Side-chain swaps in a minibinder against an archaeal phosphoesterase

The surface this binder covers, on a phosphoesterase from Candidatus Methanoliparales, is built mostly from loops. A stretch of glycine, alanine, proline and phenylalanine offers both exposed backbone and nonpolar surface, with histidines and charged side chains nearby. All structures and effects described here come from a model that predicts structure, and no binding was measured.

Target sequence: MLIGVISDTHADTIRDVDHRIIDALKDVDLVVHAGDITSIDVLNELKLVKDVVAVKGNMDSLDIKKILPDTEKIEIDGKKIRVIHGWGAPFGLEYKLLKRFDDVDVIIYGHTHIPMNKIINNTLLFNPGTARKSYGLLNIDNGEIRGDIIKL

Starting binder: GKEQVEAMIEVLKEVRDANLDSSPLDIEDDLNQRMYDRLPNAEEATEEIDEWFDILSNGDTASPALISEFIAFLERLL

Computed backbone of the complex, before any changes:
């Protein structure tokens, strides 16, 4: 299963999102948006293209905050995935997230705008960075997880 | 600790000086990258400091003036 992972788009319409991301998302099985979208129009336009799992971020509009949760949980091929935007200082966030989510295989997050693709304590910390500069691909197949960060 | 606060002040001054005419999102990106690089294994920030970073990560509000306010806040902790 191939997951397209984006975060921190900060966009008013899907036309503000780099076409290379939109083209890549047409080929995935699921889209995960880790928050700061920031327009409900962008979320709705993404849903026309693919199935979307999304969480709210600090900068999201009130209408997004009313309909999106703080966290999401996905299970694929026995792998447990948690999705959260993140908060606060850009340093030390990985360890705050590991304290919050116990016994999971992947934590997908955003907020820092800094791409992350690193295993810490047997959990993959996966941040696609800001959609203005990068996106992520997460492949889960045969009980194996592979993350890739694609720079624009 | 005081050493961590001093390092944050130093980074904030560097970001402000480098970004006099930058967009708020460019300021946020530069700030986050420099903070992450300078303080990679630092103590967890206090809730008050986290709130300042959340204010600055509000993509339409980051500015040299707001950075100066954060510096002034941090200087009061020393």
């Amino acid at each position: 299963m191939l997951i397209g992972v984006i975060s921190d788009t900060h966009a008013d319409t899907i036309r503000d999102v780099d076409h290379r991301i939109i083209d890549a998302l047409k080929d995935v099985d699921l889209v995960v948006h880790a928050g700061d979208i920031t327009s409900i129009d962008v979320l709705n336009e993404l849903k026309l293209v693919k199935d979307v799992v999304a969480v709210k971020g600090n900068m999201d509009s009130l209408d997004i905050k009313k309909i999106l949760p703080d966290t999401e949980k996905i299970e694929i091929d026995g792998k447990k995935i948690r999705v959260i935007h993140g908060w606060g200082a850009p340093f030390g966030l990985e360890y705050k997230l590991l304290k919050r989510f116990d016994d999971v295989d992947v934590i997908i997050y955003g907020h820092t705008h800094i791409p992350m693709n690193k295993i810490i304590n047997n959990t993959l910390l996966f941040n696609p960075g800001t959609a203005r500069k990068s996106y992520g691909l997460l492949n889960i197949d045969n009980g194996e997880i592979r993350g890739d960060i694609i720079k624009l | 600790g005081k050493e961590q606060v001093e390092a944050m002040i130093e980074v904030l001054k560097e970001v402000r000086d480098a970004n006099l005419d930058s967009s708020p999102l460019d300021i946020e990106d530069d700030l986050n990258q420099r903070m992450y690089d300078r303080l990679p294994n630092a103590e967890e920030a206090t809730e008050e400091i986290d709130e300042w970073f959340d204010i600055l990560s509000n993509g339409d509000t980051a500015s040299p003036a707001l950075i100066s306010e954060f510096i002034a806040f941090l200087e009061r902790l020393l």

The binder has 78 residues, so higher numbers always belong to the target, and lower ones are the binder's unless I say otherwise. Each variant is compared with the parent sequence, meaning the best design so far.

The first variant is Asp50Pro + Asp54Ser + Ser57Pro + Asn58His. Asp50 hydrogen bonds to the Ala89 backbone and pairs with Lys96, Asp54 bonds to the Gly88 backbone, and Ser57 and Asn58 lie by the target's Met59. The combination is predicted to diminish binding severely. No reliable pose emerges, plausibly because prolines disrupt the third helix just as both carboxylates disappear.

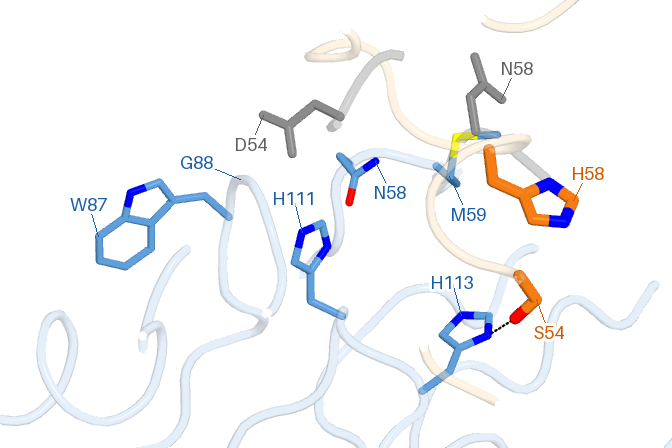
Asn58His and Asp54Ser by the target's Met59 and Gly88, with old side chains gray, new ones orange and target residues blue. Dashes in these pictures mark polar contacts in a single prediction; a bond that most other predictions lack is treated as absent in the text.

Leu25Ala + Glu44Met + Asp50Lys + Asp54Asn changes the same aspartates, along with Leu25, which rests on the target's His10 and Arg132, and Glu44, which pairs with Lys99. It comes out far behind in the prediction. The binder cannot be placed with confidence; repulsion between Lys50 and Lys96 may contribute.

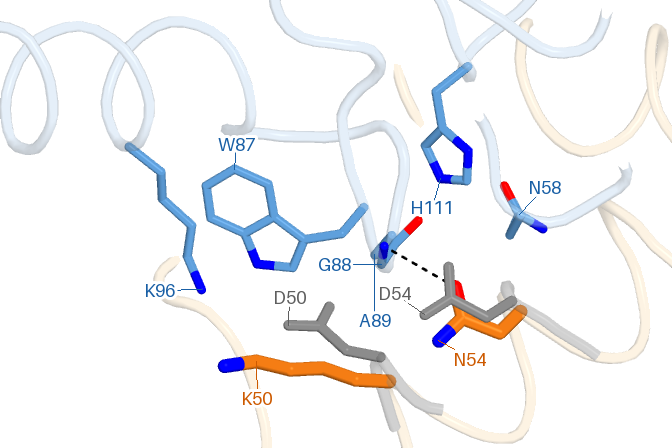
Asp50Lys and Asp54Asn near the target's Gly88, Ala89 and Lys96.

In Met35His + Leu39Gly, both original side chains lie against Phe91, and Met35 also covers Pro90. Binding is predicted to be much weaker. His35 keeps only Phe91 and Gly39 makes no lasting contact, which suggests that this nonpolar patch needs fuller cover.

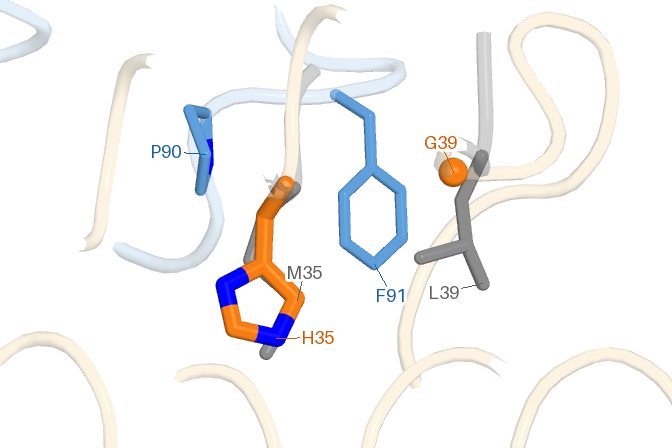
Met35His and Leu39Gly beside the target's Pro90 and Phe91.

Glu44Gln + Phe53Ile alters the partner of Lys99 and the ring that spans Gly88 through Phe91. The pair is predicted to be very damaging. Gln44 loses the salt bridge, and Ile53 reaches only Gly88 and Ala89. I suspect the missing ring, though the swaps are not separated.

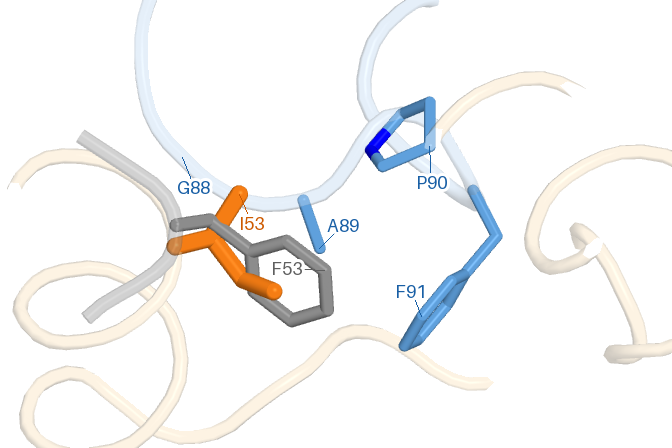
Phe53Ile against the target's loop from Gly88 to Phe91.

Glu28Asp + Glu44Asp + Asp50Ser + Phe53Gln involves Glu28, which grazes His111 and His113, the acids paired with Lys99 and Lys96, and that same ring. This variant falls far behind in the prediction. It finds no convincing pose, perhaps because the third helix gives up polar and nonpolar contacts together.

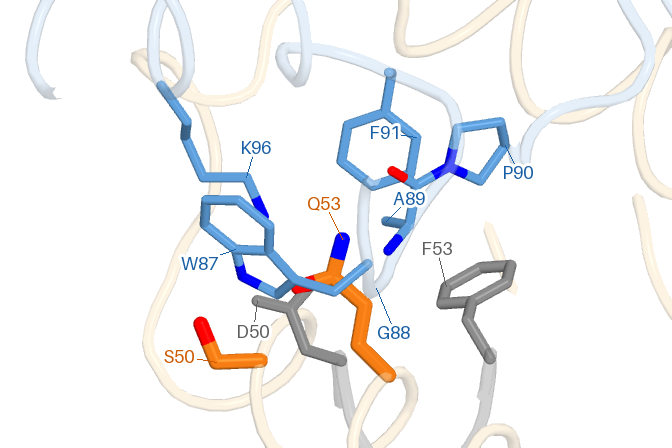
Phe53Gln and Asp50Ser, overlaid on the parent's pose, near the target's Pro90, Phe91 and Lys96.

Next is Asn32Val + Met35Pro + Phe53Trp + Asp54Gln. Asn32, Met35 and Phe53 all touch Pro90, while Asn32 and Asp54 bond to the backbone of Thr112 and Gly88, respectively. The swaps are predicted to diminish binding sharply. With no dependable pose to inspect, a proline within the second helix is one likely cause.

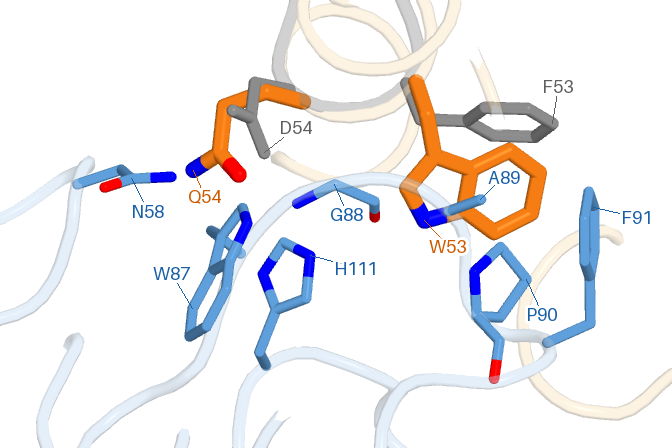
Phe53Trp and Asp54Gln, overlaid on the parent's pose, by the target's Gly88, Pro90 and Phe91.

Leu39Trp + Asp50Gln replaces a leucine on Phe91 and the aspartate linking Ala89 with Lys96. The variant is predicted to bind more weakly. Trp39 still meets Phe91, and Gln50 hydrogen bonds to Lys96, but the salt bridge and the bond to Ala89 are gone, which may explain the cost.

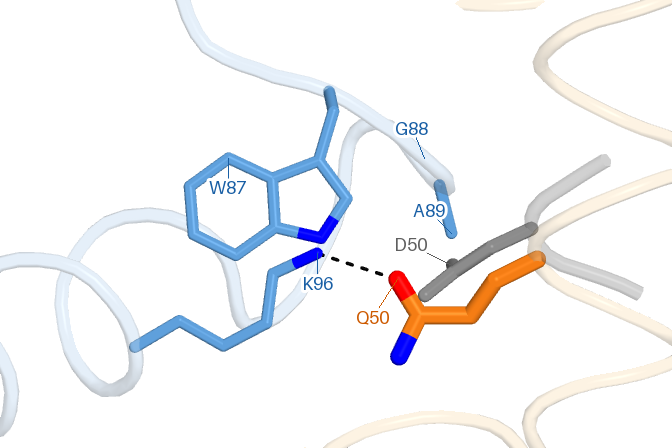
Asp50Gln with the target's Gly88, Ala89 and Lys96.

Leu39Ile + Glu44Pro changes two loop residues, one touching Phe91 and the other Lys96 and Lys99. Together they are predicted to boost binding, and this becomes the parent sequence. Ile39 keeps Phe91, and Pro44 rests on Lys96 without the Lys99 salt bridge. Nearby, Asn41 gains a backbone-to-backbone hydrogen bond with Gly92 and a bond to Glu94, so the loop probably sits better against the target.

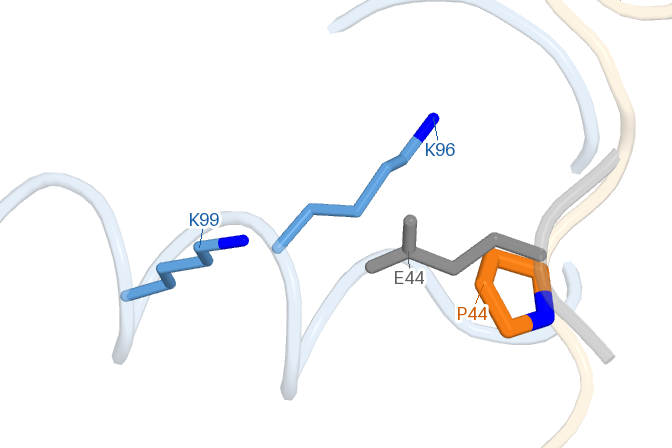
Glu44Pro beside the target's Lys96 and Lys99.

Leu12Ala + Ile39Leu trims a residue with no stable target contact and reverses the swap on Phe91. It is predicted to be tolerated, with no real change, and is not kept. Leu39 still touches Phe91, while Asn41 loses its side-chain bonds to Gly92 and Glu94. Those bonds look dispensable, and the preceding gain more likely came from position 44.

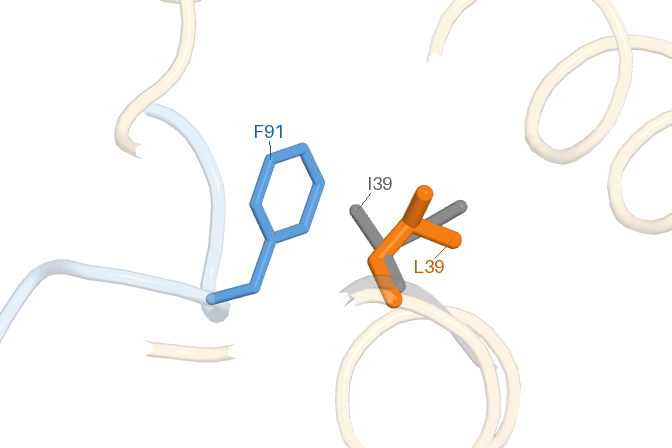
Ile39Leu next to the target's Phe91.

Met8Gln + Asn32Asp + Phe53Trp + Asn58Ala changes three residues around Pro90 and Phe91, and one that skims the target's Asn58 and Met59. It comes out behind in the prediction. Gln8 stays on Phe91, but Trp53 no longer reaches it, and Asp32 loses the Thr112 backbone bond, perhaps because a carboxylate cannot donate a hydrogen. Either loss could matter.

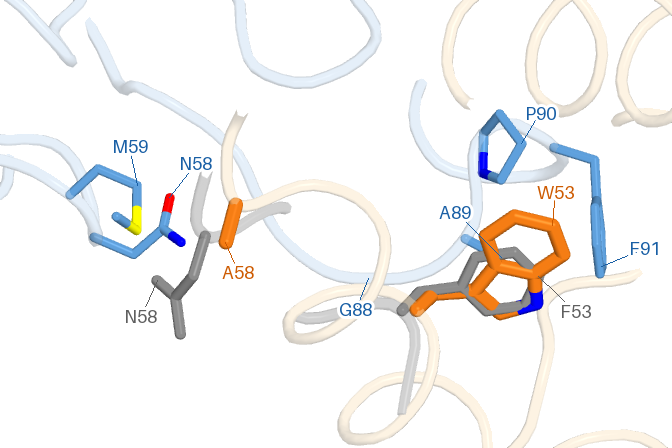
Phe53Trp and Asn58Ala with the target's Met59, Pro90 and Phe91.

Asn32Phe + Tyr36Arg replaces the amide bonded to Thr112 and a tyrosine that bonds to Glu94 and leans on Ile114 and Met116. Predicted binding is about level, so the parent sequence stays. Phe32 contacts Pro90, His111 and Thr112, while Arg36 pairs with Glu94 and bonds to the Pro90 backbone. These gains may offset the lost Thr112 bond and Met116 contact.

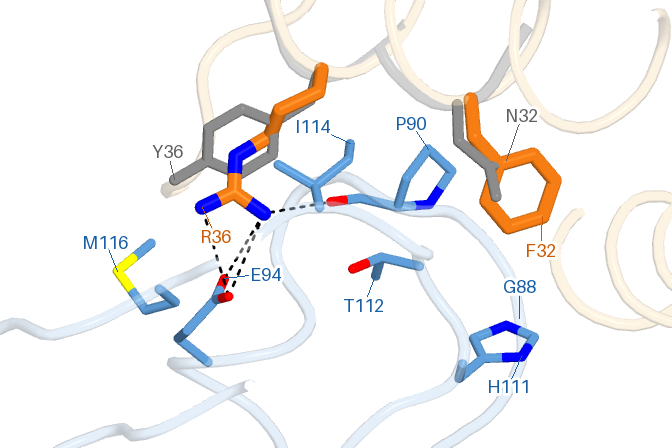
Tyr36Arg and Asn32Phe among the target's Pro90, Glu94, His111 and Thr112.

In Leu25Ala + Ile39Glu + Glu43Lys + Asp50Glu, the original Leu25 touches Arg132, Ile39 and, faintly, Glu43 touch Phe91, and Asp50 holds Ala89 and Lys96. The set is predicted to be damaging. Glu50 preserves the aspartate's contacts, but Ala25 lets go, Glu39 scarcely reaches Phe91, and Asn41 loses its hydrogen bonds. A charge at 39 probably suits the nonpolar ring poorly.

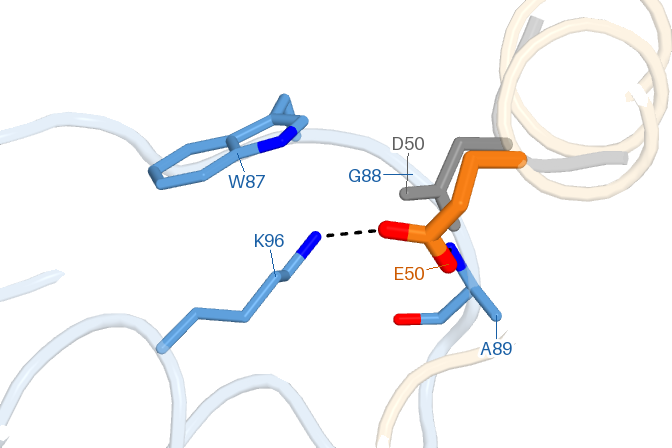
Asp50Glu facing the target's Gly88, Ala89 and Lys96.

Asp29Glu + Tyr36Lys + Asn41Tyr + Asn58Tyr affects Asp29, which engages His113, Arg132 and Lys133, the two residues bonded to Glu94, and a marginal contact at 58. Weaker binding is predicted. Glu29 keeps its partners, Lys36 pairs with Glu94, and Tyr58 meets the target's Asn58. Tyr41 lies on Gly92 and Tyr95 without the asparagine's hydrogen bonds, a plausible source of the loss.

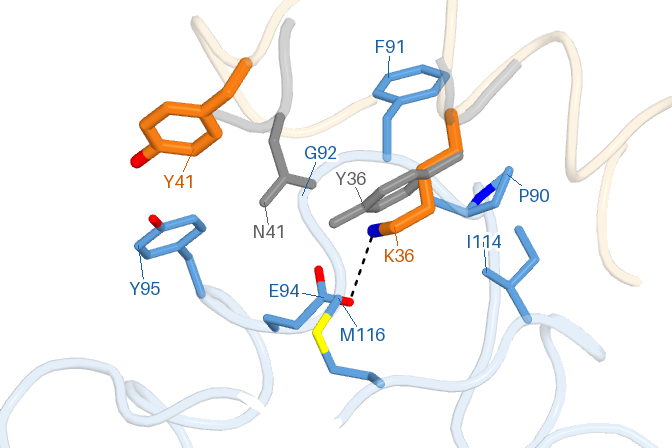
Asn41Tyr and Tyr36Lys near the target's Gly92, Glu94 and Tyr95.

Glu43Met + Pro44Met exchanges a glutamate that brushes Phe91 and the proline on Lys96. The prediction is essentially unchanged, and neither swap is carried forward. Met43 remains peripheral, while Met44 lies along Lys96 and Lys99, so proline itself appears not to be required.

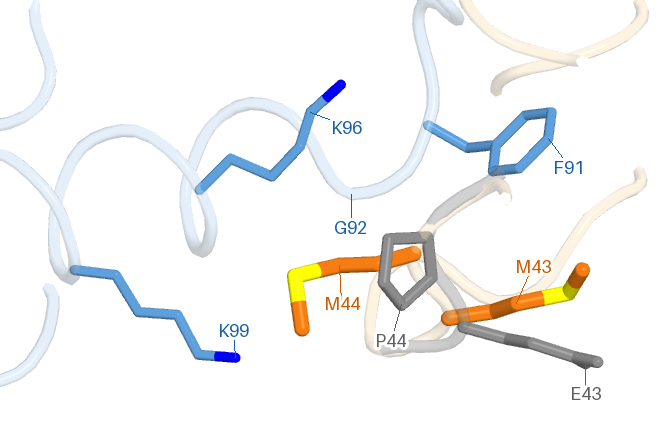
Pro44Met and Glu43Met by the target's Phe91, Lys96 and Lys99.

Met8Trp + Asn32Leu alters a contact with Phe91 and the amide bonded to Thr112. This variant is predicted to bind far more weakly. Trp8 still touches Phe91 and Leu32 meets Pro90, Thr112 and His113, but the Thr112 bond and the backbone bond between Asn41 and Gly92 disappear. Since Phe32 was tolerated alongside Arg36 without the Thr112 bond, crowding by Trp8 may be part of the explanation.

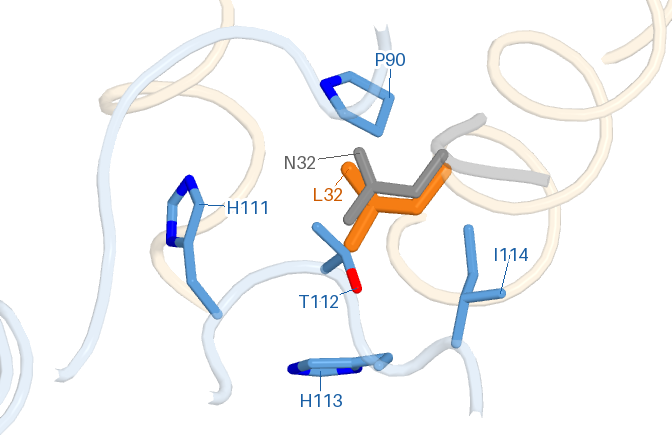
Asn32Leu amid the target's Pro90, Thr112 and His113.

In Gln4Trp + Asp29Gln + Asp54Tyr + Gly59Phe, Gln4 and Gly59 start at the fringe, Asp29 pairs with Arg132 and Lys133, and Asp54 bonds to Gly88. The result is predicted to be highly damaging. Trp4 and Phe59 find no steady partner, while Tyr54 keeps the Gly88 bond and adds packing. Gln29 loses both salt bridges, which seems the likeliest cost.

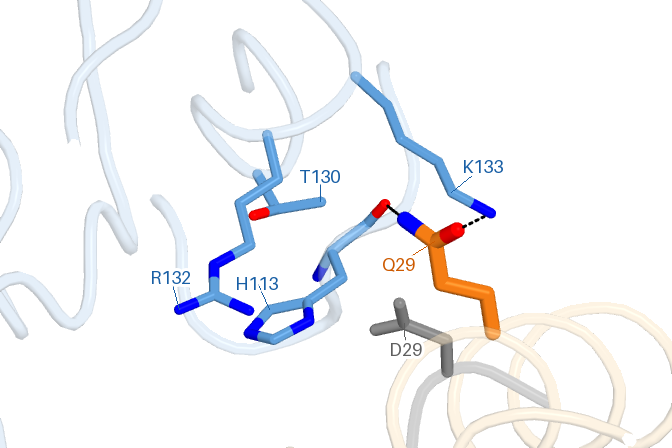
Asp29Gln with the target's His113, Arg132 and Lys133.

Gln4Tyr + Asp54Ile replaces a glutamine just within reach of Phe91 and the aspartate bonded to Gly88. It is predicted to diminish binding. Tyr4 settles on Phe91, but Ile54 cannot make the hydrogen bond, and Asn41 loses its backbone pairing with Gly92. The added packing apparently does not compensate.

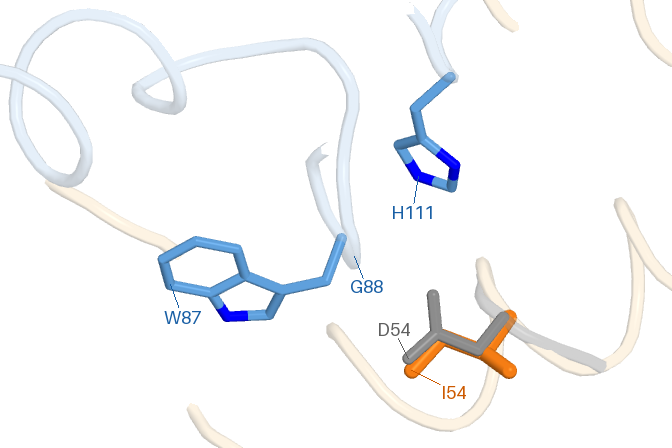
Asp54Ile near the target's Trp87, Gly88 and His111.

Ala7Leu + Met8Ile + Ile39Leu + Ala42Ser changes two residues on Phe91 and two alanines without persistent target contacts. It comes out ahead in the prediction and is kept. Ile8 and Leu39 both stay on Phe91, Leu7 remains off the target, and Ser42 grazes Tyr95. Ser57 gains a hydrogen bond to the target's Asn58 as Asn41 loses its bond to Glu94. A better fit around Phe91 is possible, but the contacts do not clearly explain the gain.

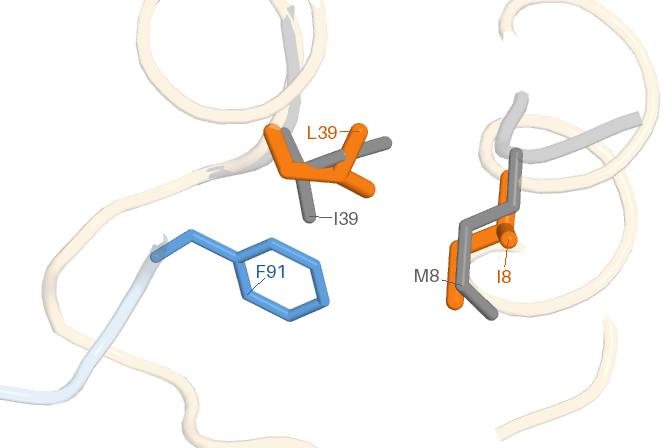
Met8Ile and Ile39Leu around the target's Phe91.

That variant is the best overall in the prediction. It differs from the start by Ala7Leu + Met8Ile + Ala42Ser + Glu44Pro, with position 39 back at leucine.

Final binder: GKEQVELIIEVLKEVRDANLDSSPLDIEDDLNQRMYDRLPNSEPATEEIDEWFDILSNGDTASPALISEFIAFLERLL

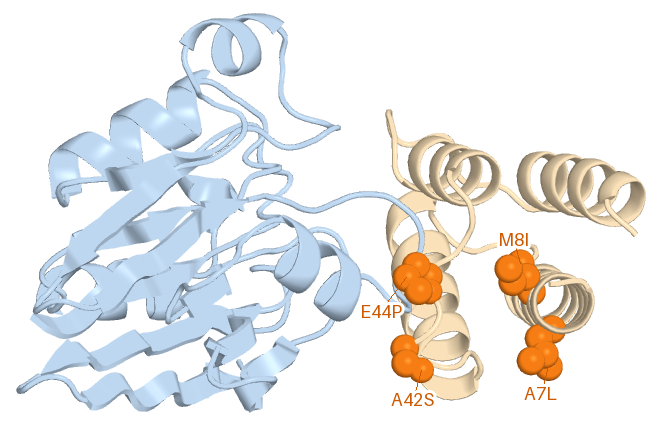
The final complex, with the target pale blue, the binder pale orange and side chains that differ from the start as orange spheres.

What the predictions favor on this target is a nonpolar cradle for Pro90 and Phe91: isoleucine or methionine at binder position 8, methionine at 35, leucine or isoleucine at 39, and phenylalanine at 53. Around it they favor acids, with Asp29 facing Arg132 and Lys133, Asp50 joining Lys96 to the Ala89 backbone, and Asp54 bonding to Gly88. Asn32 and Tyr36 supply hydrogen bonds to Thr112 and Glu94, although phenylalanine and arginine together serve about as well. The better designs also pair the backbones of Asn41 and Gly92, with proline or methionine at 44 against Lys96.

The things to avoid are prolines within the contacting helices, removal of those three acids, and polar, tiny or oversized replacements in the cradle. Extra aromatic contacts at the rim did not rescue variants that lost hydrogen bonds or salt bridges. Because every variant combines swaps, these preferences for individual positions remain inferences from the predictions.